Nanobody edits against the putative HTH-type transcriptional regulator YybR

The nanobody covers a surface of YybR, a protein from the PVC group of bacteria, that includes a hydrophobic patch between helices, a lysine-rich helix, and neighbouring loops and strands. It meets this surface mainly through CDR2 and CDR3. All structures and outcomes here are computed predictions, and none has been checked by experiment.

Target sequence: MQVSVFMTSPKPKVSVMKPESHRSPCPVACTLDLIGDKWTLLVVRDLALGKSHFSEFQKSPEGIATNILSNRLARLLEHGIVEKYPSETIPSREAYRLTKKGKTLKPILKSIFNWGLKYIEGTKPFDEMEQTS

Starting nanobody: QVQLQESGGGSVQAGGSLRLSCVASGSTSGLRLYDWYRQAPGKQRELVAGIYTNGNTNYGDFVKGRFTISRDNAKNTVYLQMDSLKPEDTAVYYCAAEDLFGDSGEPDYWGHGTQVTVSS

A model of the two together, with the target as the first chain:
């Protein structure tokens, strides 16, 4: 299997190749193709807060539909951002957690959070949103 | 900014139990995940257990139900109850913590470690 990137690679007979599913080899564009929708980073946020079961993601206040959540978890699994593990609390259910790779998205989430908090009126820190529980 | 202090290590016979504690102090409000790691001589550090501040837990595969992580929010203290100990569990055990926005896929803060020795 040969996965070629935009630059000259360590493999012989190098050619410039785009990833087959992406609009361009630009890393920003490729990243947005993966996480640039309304829902994917919210699932990552929920995982970073410790949610682990499908039903917990569904209860988040943004109201993700079941089919969208299923699709986004599948994509995150496919790309090694999320992994499944046997639930410790619900024996017949699978749980989800961020992989080491997935945790490296947290600084991106931080930048989005901080920009929103600074420039978008009506947004609140996580602590204030959690206090209503 | 965050300090983690482990206690409760020591020597125990195989089959015995130990309870490790980790007290977190300093600027702890951004922490969302507390972990226990262990490192045996000549081996790499490995995850034993983790607990999120919402109570959800995870365990390393080798634990097989023998260890239980728990947390006392009021005391900012995390525990590792270790039962059915085996000589293979002999290691230095480290408390670690991760900030919600930590940046490396690794814990952001580490304790100094506490020795656990299990004799046959």
């Amino acid at each position: 299997m040969q996965v070629s990137v935009f630059m000259t690679s360590p493999k012989p007979k190098v050619s410039v190749m785009k990833p087959e599913s992406h609009r361009s080899p630009c890393p920003v564009a490729c990243t947005l193709d993966l996480i640039g929708d309304k829902w994917t980073l919210l699932v990552v946020r929920d995982l970073a807060l410790g949610k682990s079961h499908f039903s917990e993601f569904q209860k988040s206040p943004e109201g993700i539909a079941t089919n969208i959540l299923s699709n986004r978890l599948a994509r995150l699994l496919e790309h090694g951002i999320v992994e499944k593990y046997p639930s410790e609390t619900i024996p017949s259910r699978e749980a989800y957690r961020l992989t080491k790779k997935g945790k490296t998205l947290k600084p991106i989430l931080k930048s989005i959070f901080n920009w929103g908090l600074k420039y978008i009126e009506g947004t609140k820190p996580f602590d204030e949103m959690e206090q209503t529980s | 900014q965050v300090q983690l202090q482990e206690s409760g290590g020591g020597s125990v016979q195989a089959g015995g139990s130990l309870r490790l504690s980790c007290v977190a102090s300093g600027s702890t409000s951004g922490l969302r995940l507390y972990d226990w790691y262990r490192q045996a001589p000549g081996k790499q550090r490995e995850l034993v257990a983790g607990i999120y501040t919402n109570g959800n837990t995870n365990y390393g595969d080798f634990v097989k139900g023998r260890f239980t992580i728990s947390r006392d929010n009021a005391k900012n203290t995390v525990y590792l109850q270790m039962d059915s100990l085996k000589p293979e569990d002999t290691a230095v055990y480290y408390c670690a913590a991760e900030d919600l926005f930590g940046d490396s896929g690794e814990p952001d803060y580490w304790g100094h470690g506490t020795q656990v020795t299990v004799s046959s």

Numbering is sequential along each chain and follows no antibody scheme. Every edit is to the nanobody, and each variant is built on and compared with the baseline, the best design up to that point.

Variant 1. Y52S+S104T changes Tyr52 in CDR2, which rests against target Leu49 and Gly50, and Ser104 in CDR3, which grazes target Thr104. Set against the baseline, its predicted binding is far inferior. The variant cannot be placed reliably on the target. Losing the aromatic ring is a plausible cause, though the two edits cannot be separated.

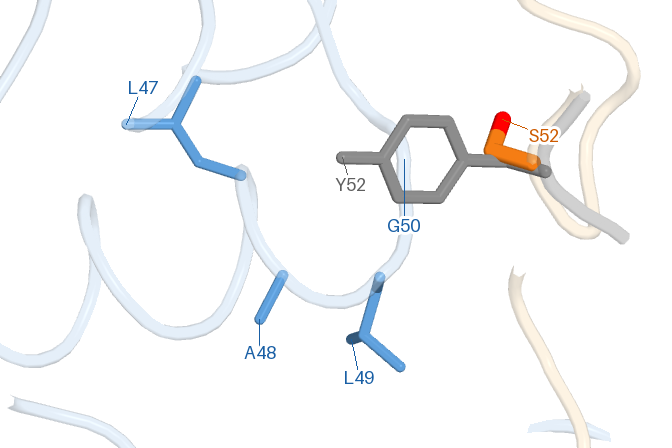
Y52S laid onto the baseline pose near target Leu49 and Gly50, with the old side chain gray, the new one orange and target residues blue. In every panel, a dashed line is a polar contact in that particular model; some don't hold up in repeat predictions, and the text doesn't count them.

Variant 2. L100A shortens Leu100 in CDR3, which nestles against target Ala48, Leu49 and Phe126. Predicted affinity is compromised. No dependable binding mode emerges, probably because a methyl group is too small to cover this hydrophobic patch.

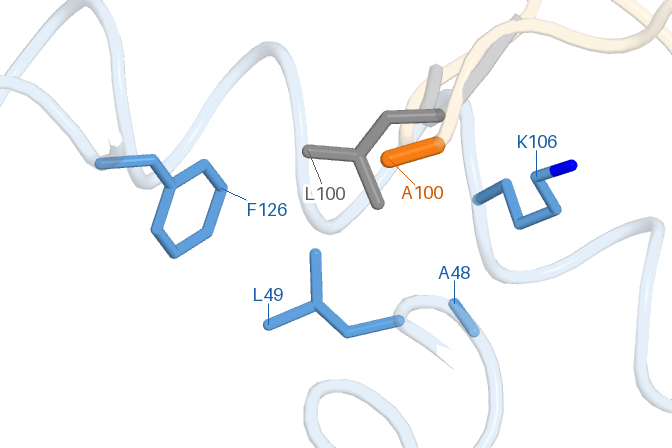
L100A with target Ala48, Leu49, Lys106 and Phe126.

Variant 3. S104Y replaces the CDR3 serine that just reaches target Thr104. Swap it in and the nanobody is expected to bind more weakly. Its position on the target becomes uncertain, and there may be too little room for a ring beside this helix.

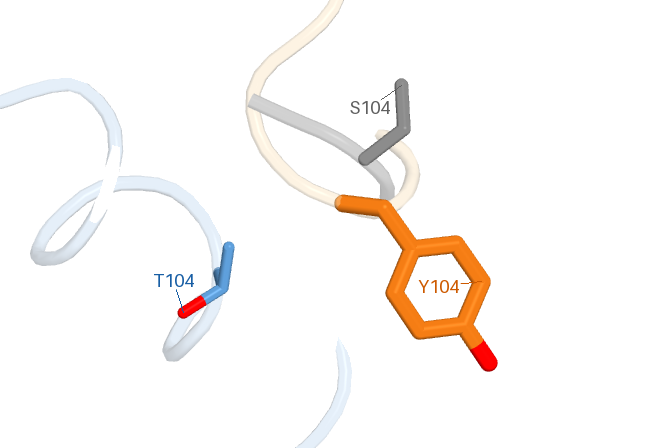
S104Y beside target Thr104.

Variant 4. N54L changes Asn54 in CDR2, which lies against target Gly50 and hydrogen-bonds to its backbone. Compared with the baseline, modelled binding is inferior. The new contacts are unclear, but leucine, though similar in size, cannot make that hydrogen bond, which likely accounts for the loss.

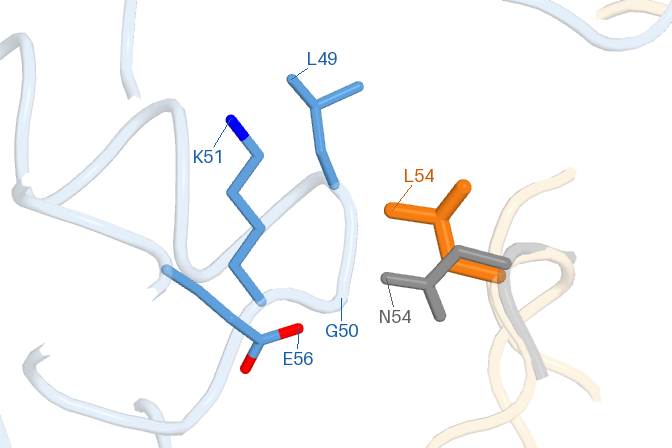
N54L with target Leu49, Gly50, Lys51 and Glu56.

Variant 5. N54D+E98Y alters the same asparagine together with Glu98 in CDR3, which forms salt bridges with target Lys103 and Lys106. Computed affinity is severely compromised. The complex has no trustworthy arrangement. Aspartate cannot normally donate a hydrogen bond to a backbone carbonyl, and tyrosine lacks the charge to pair with lysines, so either edit or both could be responsible.

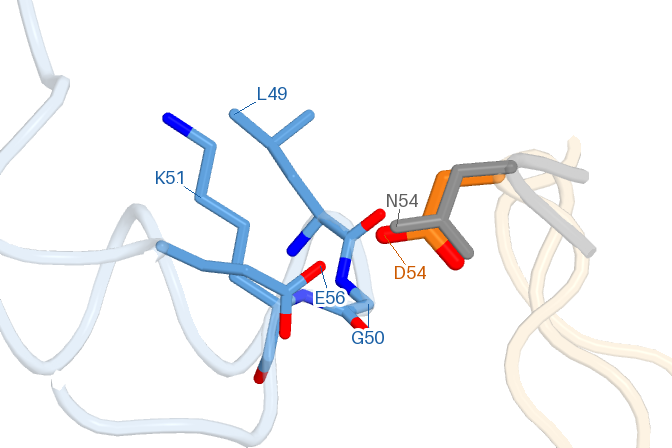
N54D laid onto the baseline pose near target Gly50, Lys51 and Glu56.

Variant 6. T28I changes Thr28 in CDR1, which has no lasting contact with the target. With this swap, the nanobody is predicted to bind much like the baseline. Isoleucine makes no steady contact either, presumably because the position lies outside the interface, and the edit is not kept.

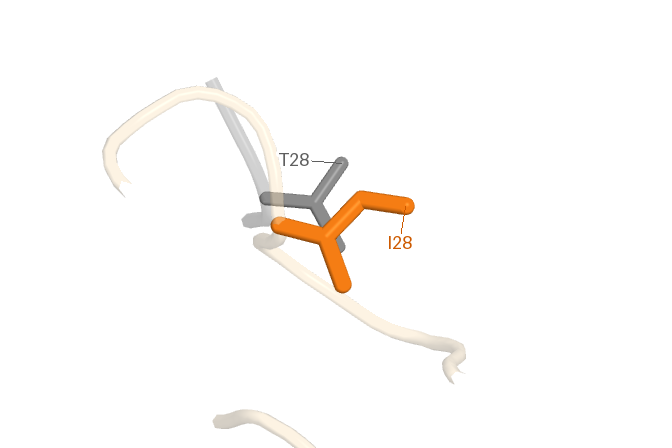
T28I, with no target residue near enough to draw.

Variant 7. D103S replaces Asp103 in CDR3, which leans on target Pro107. Set beside the baseline, its predicted binding is about the same. Serine only brushes target Thr104 and Pro107, suggesting that the aspartate's packing and charge add little. The baseline stays as it is.

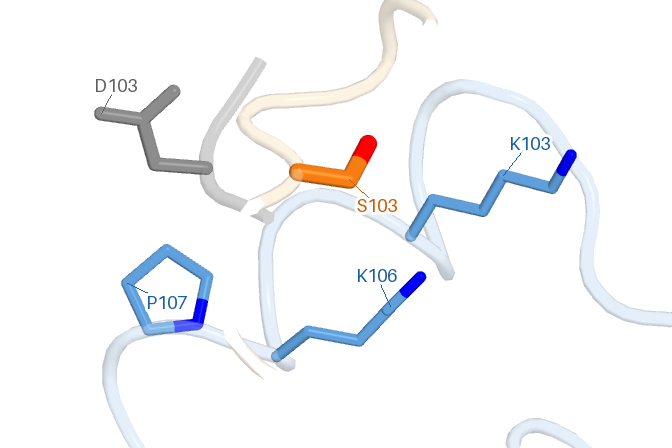
D103S with target Lys103, Lys106 and Pro107.

Variant 8. Y52K+G102K puts lysines in place of Tyr52, which covers target Leu49 and Gly50, and Gly102 in CDR3, which skims target Lys103, Lys106 and Pro107. Predicted affinity is heavily compromised. No clear binding geometry is found. Lost ring packing, crowding in CDR3 and repulsion from the target's lysines could each contribute.

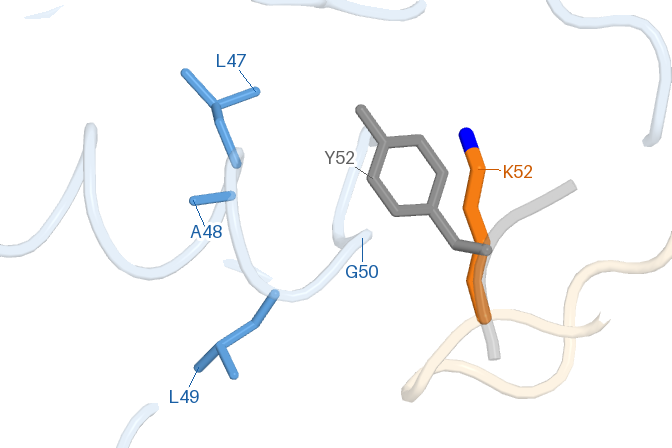
Y52K with target Leu47, Ala48, Leu49 and Gly50.

Variant 9. Y59R+G105P changes Tyr59 in CDR2, which rests on target Glu88, and Gly105 in CDR3, which lightly contacts target Lys100, Lys103 and Thr104. Swap in both and the nanobody ends up a stronger predicted binder, becoming the new baseline. Arg59 still lies against target Glu88 and adds a salt bridge and a backbone hydrogen bond to it. Pro105 settles against target Lys100 and Thr104, and nanobody Arg32 gains packing with target Leu49. Charge pairing and a stiffer, better-packed CDR3 may both help, but neither edit is tested alone.

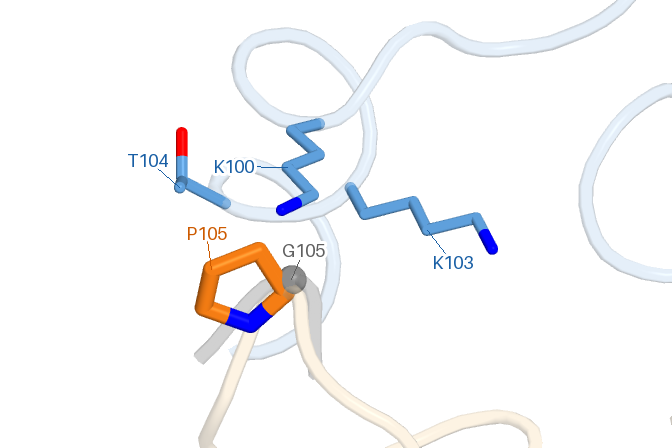
G105P with target Lys100, Lys103 and Thr104.

Variant 10. N54T replaces the CDR2 asparagine that hydrogen-bonds to the backbone of target Gly50. Against the baseline, its modelled binding is superior, and the edit is carried forward. Thr54 retains both the hydrogen bond and the packing, while nanobody Asn56 now also packs against target Ser52. Together with the leucine and aspartate variants, this suggests that the target loop suits a compact, neutral hydrogen-bond donor.

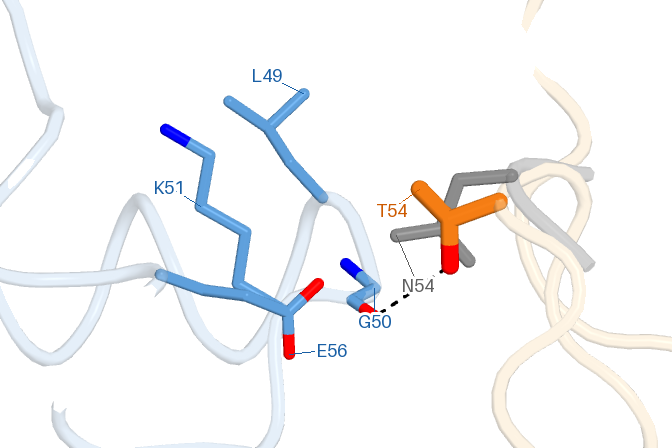
N54T with target Leu49, Gly50, Lys51 and Glu56.

Variant 11. Y52M changes Tyr52, which in the current baseline lies on target Gly50. Expected affinity is sharply reduced. The variant has no reliable placement, and a flexible chain may be a poor substitute for a flat ring over glycine. As a lone edit, it supports the idea that losing Tyr52 also hurts the serine and lysine variants.

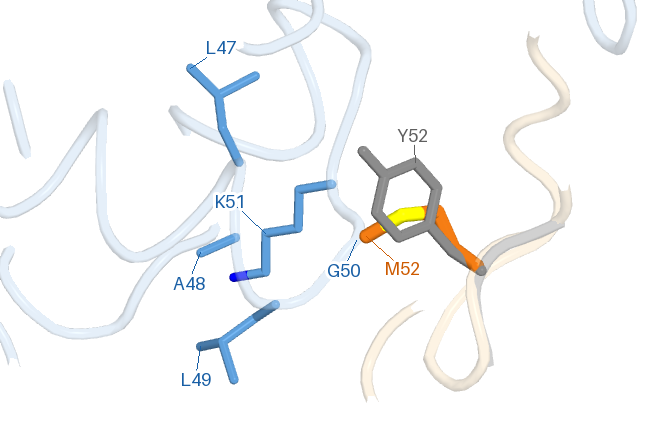
Y52M laid onto the baseline pose near target Leu49, Gly50 and Lys51.

Variant 12. G102R adds a side chain at Gly102, now in glancing contact with target Lys106 and Pro107. With arginine there, the nanobody is computed to be a much weaker binder. Its contacts cannot be assigned with confidence. The loop may need glycine's small size or backbone freedom, and positive charge near the target's lysines could add to the cost.

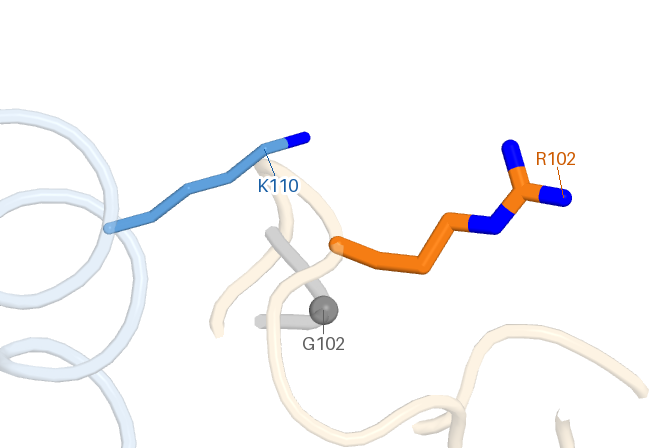
G102R beside target Lys110.

Variant 13. R32F+G102M changes that glycine along with Arg32 in CDR1, which in this baseline rests on target Leu49 and forms a salt bridge with target Glu130. Its predicted binding falls far below the baseline's. No convincing complex is obtained. Methionine is uncharged, so the result fits a need for glycine itself, but losing the arginine's salt bridge could equally explain it.

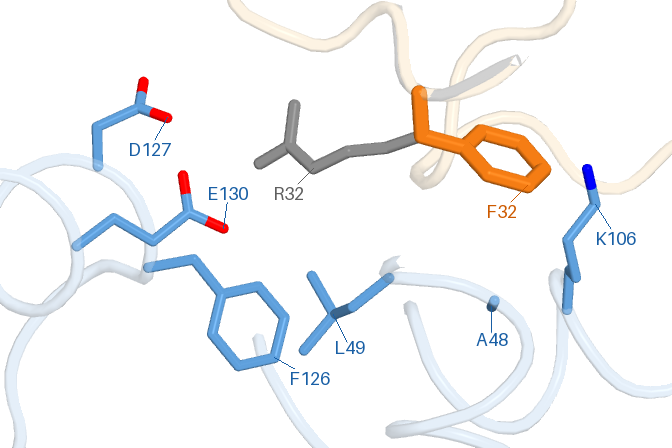
R32F laid onto the baseline pose near target Leu49, Phe126, Asp127 and Glu130.

Variant 14. F101W+P105Q alters two CDR3 residues: Phe101, seated against target Leu109, Lys110 and Phe113, and Pro105, against target Lys100 and Thr104. Modelled affinity is compromised. Both new residues keep those partners, and Trp101 also reaches target Phe126. Nanobody Leu100 gains a backbone hydrogen bond to target Lys106, and nanobody Asp103 packs against target Pro107. These contacts do not explain the decline, which might reflect strain from the larger ring or the loss of proline's rigidity.

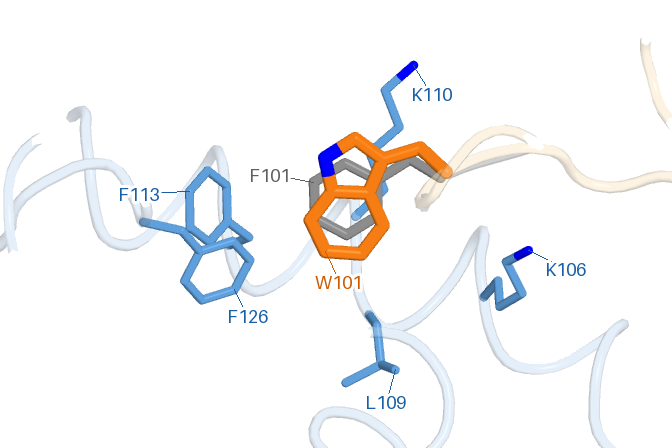
F101W with target Leu109, Lys110, Phe113 and Phe126.

Variant 15. R32V replaces the CDR1 arginine that lies against target Leu49 and pairs with target Glu130. Swap in valine and the nanobody is predicted to bind far more weakly. Val32 only grazes target Ala48. In CDR2, Thr54 loses its packing with target Gly50, and Asn56 loses its packing with target Ser52 and its hydrogen bond to target Glu56. In CDR3, Glu98 gains packing with target Lys103, and Leu100 a backbone hydrogen bond to target Lys106. The long, charged arginine probably serves as an anchor that also helps seat CDR2.

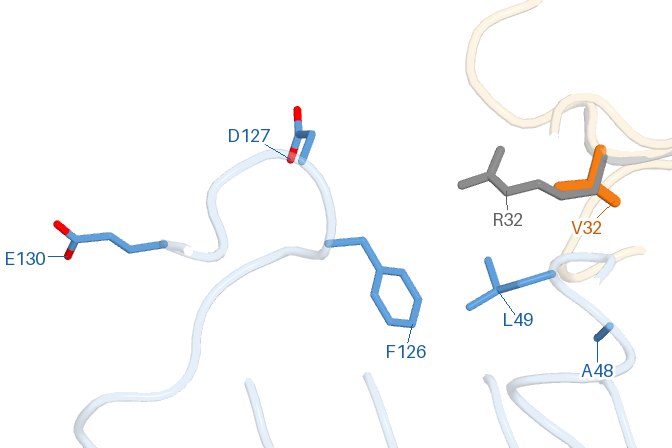
R32V with target Ala48, Leu49, Asp127 and Glu130.

Variant 16. N58W changes Asn58 in CDR2, which in this baseline lies against target Arg97 and hydrogen-bonds to it. Set against the baseline, its computed binding is superior, and the edit is kept. Trp58 gives up the hydrogen bond but spans target Tyr85 and Arg97. Its broad ring likely suits these strand residues through aromatic packing and perhaps a cation–π interaction.

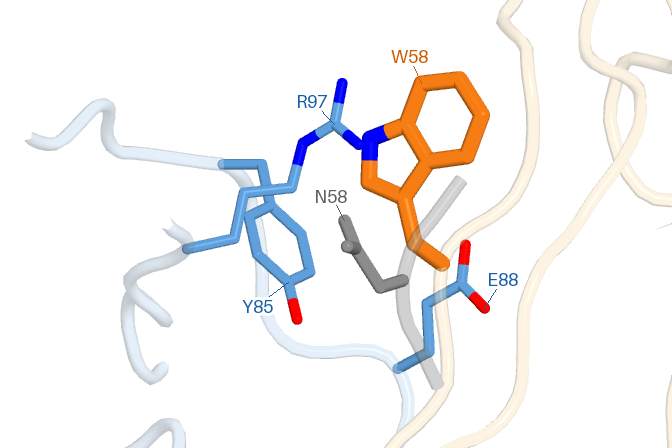
N58W with target Tyr85, Glu88 and Arg97.

The best design overall carries N54T+N58W+Y59R+G105P. It is predicted to bind far better than the starting nanobody, and its interface is modelled with confidence.

Final nanobody: QVQLQESGGGSVQAGGSLRLSCVASGSTSGLRLYDWYRQAPGKQRELVAGIYTTGNTWRGDFVKGRFTISRDNAKNTVYLQMDSLKPEDTAVYYCAAEDLFGDSPEPDYWGHGTQVTVSS

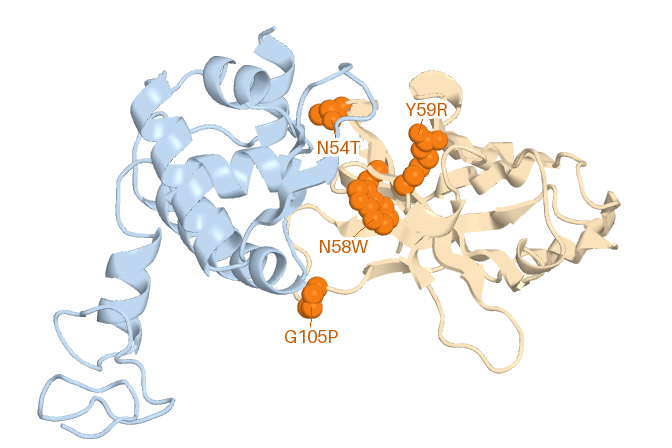
The whole final complex, with the target pale blue, the nanobody pale orange and side chains that differ from the start as orange spheres.

Against YybR, the predictions favor a CDR2 with tyrosine at 52 and a small, neutral hydrogen-bond donor at 54, both facing target Gly50, and a large aromatic residue at 58 across target Tyr85 and Arg97. In CDR1 they favor arginine at 32, within reach of target Asp127 or Glu130. In CDR3 they favor leucine at 100 on the hydrophobic patch and glycine at 102. Nanobody Arg59, opposite target Glu88, and nanobody Pro105, against the lysine-rich helix, are supported as a pair. The nanobody's Glu98 and Phe101 also look worth keeping, for charge pairing and hydrophobic packing respectively, although each is only changed alongside another edit.

The predictions disfavor removing the ring at nanobody position 52, shortening 32 or 100, losing the hydrogen bond at 54, and adding bulk at 102 or 104. They are largely indifferent to the edits tried at 28 and 103.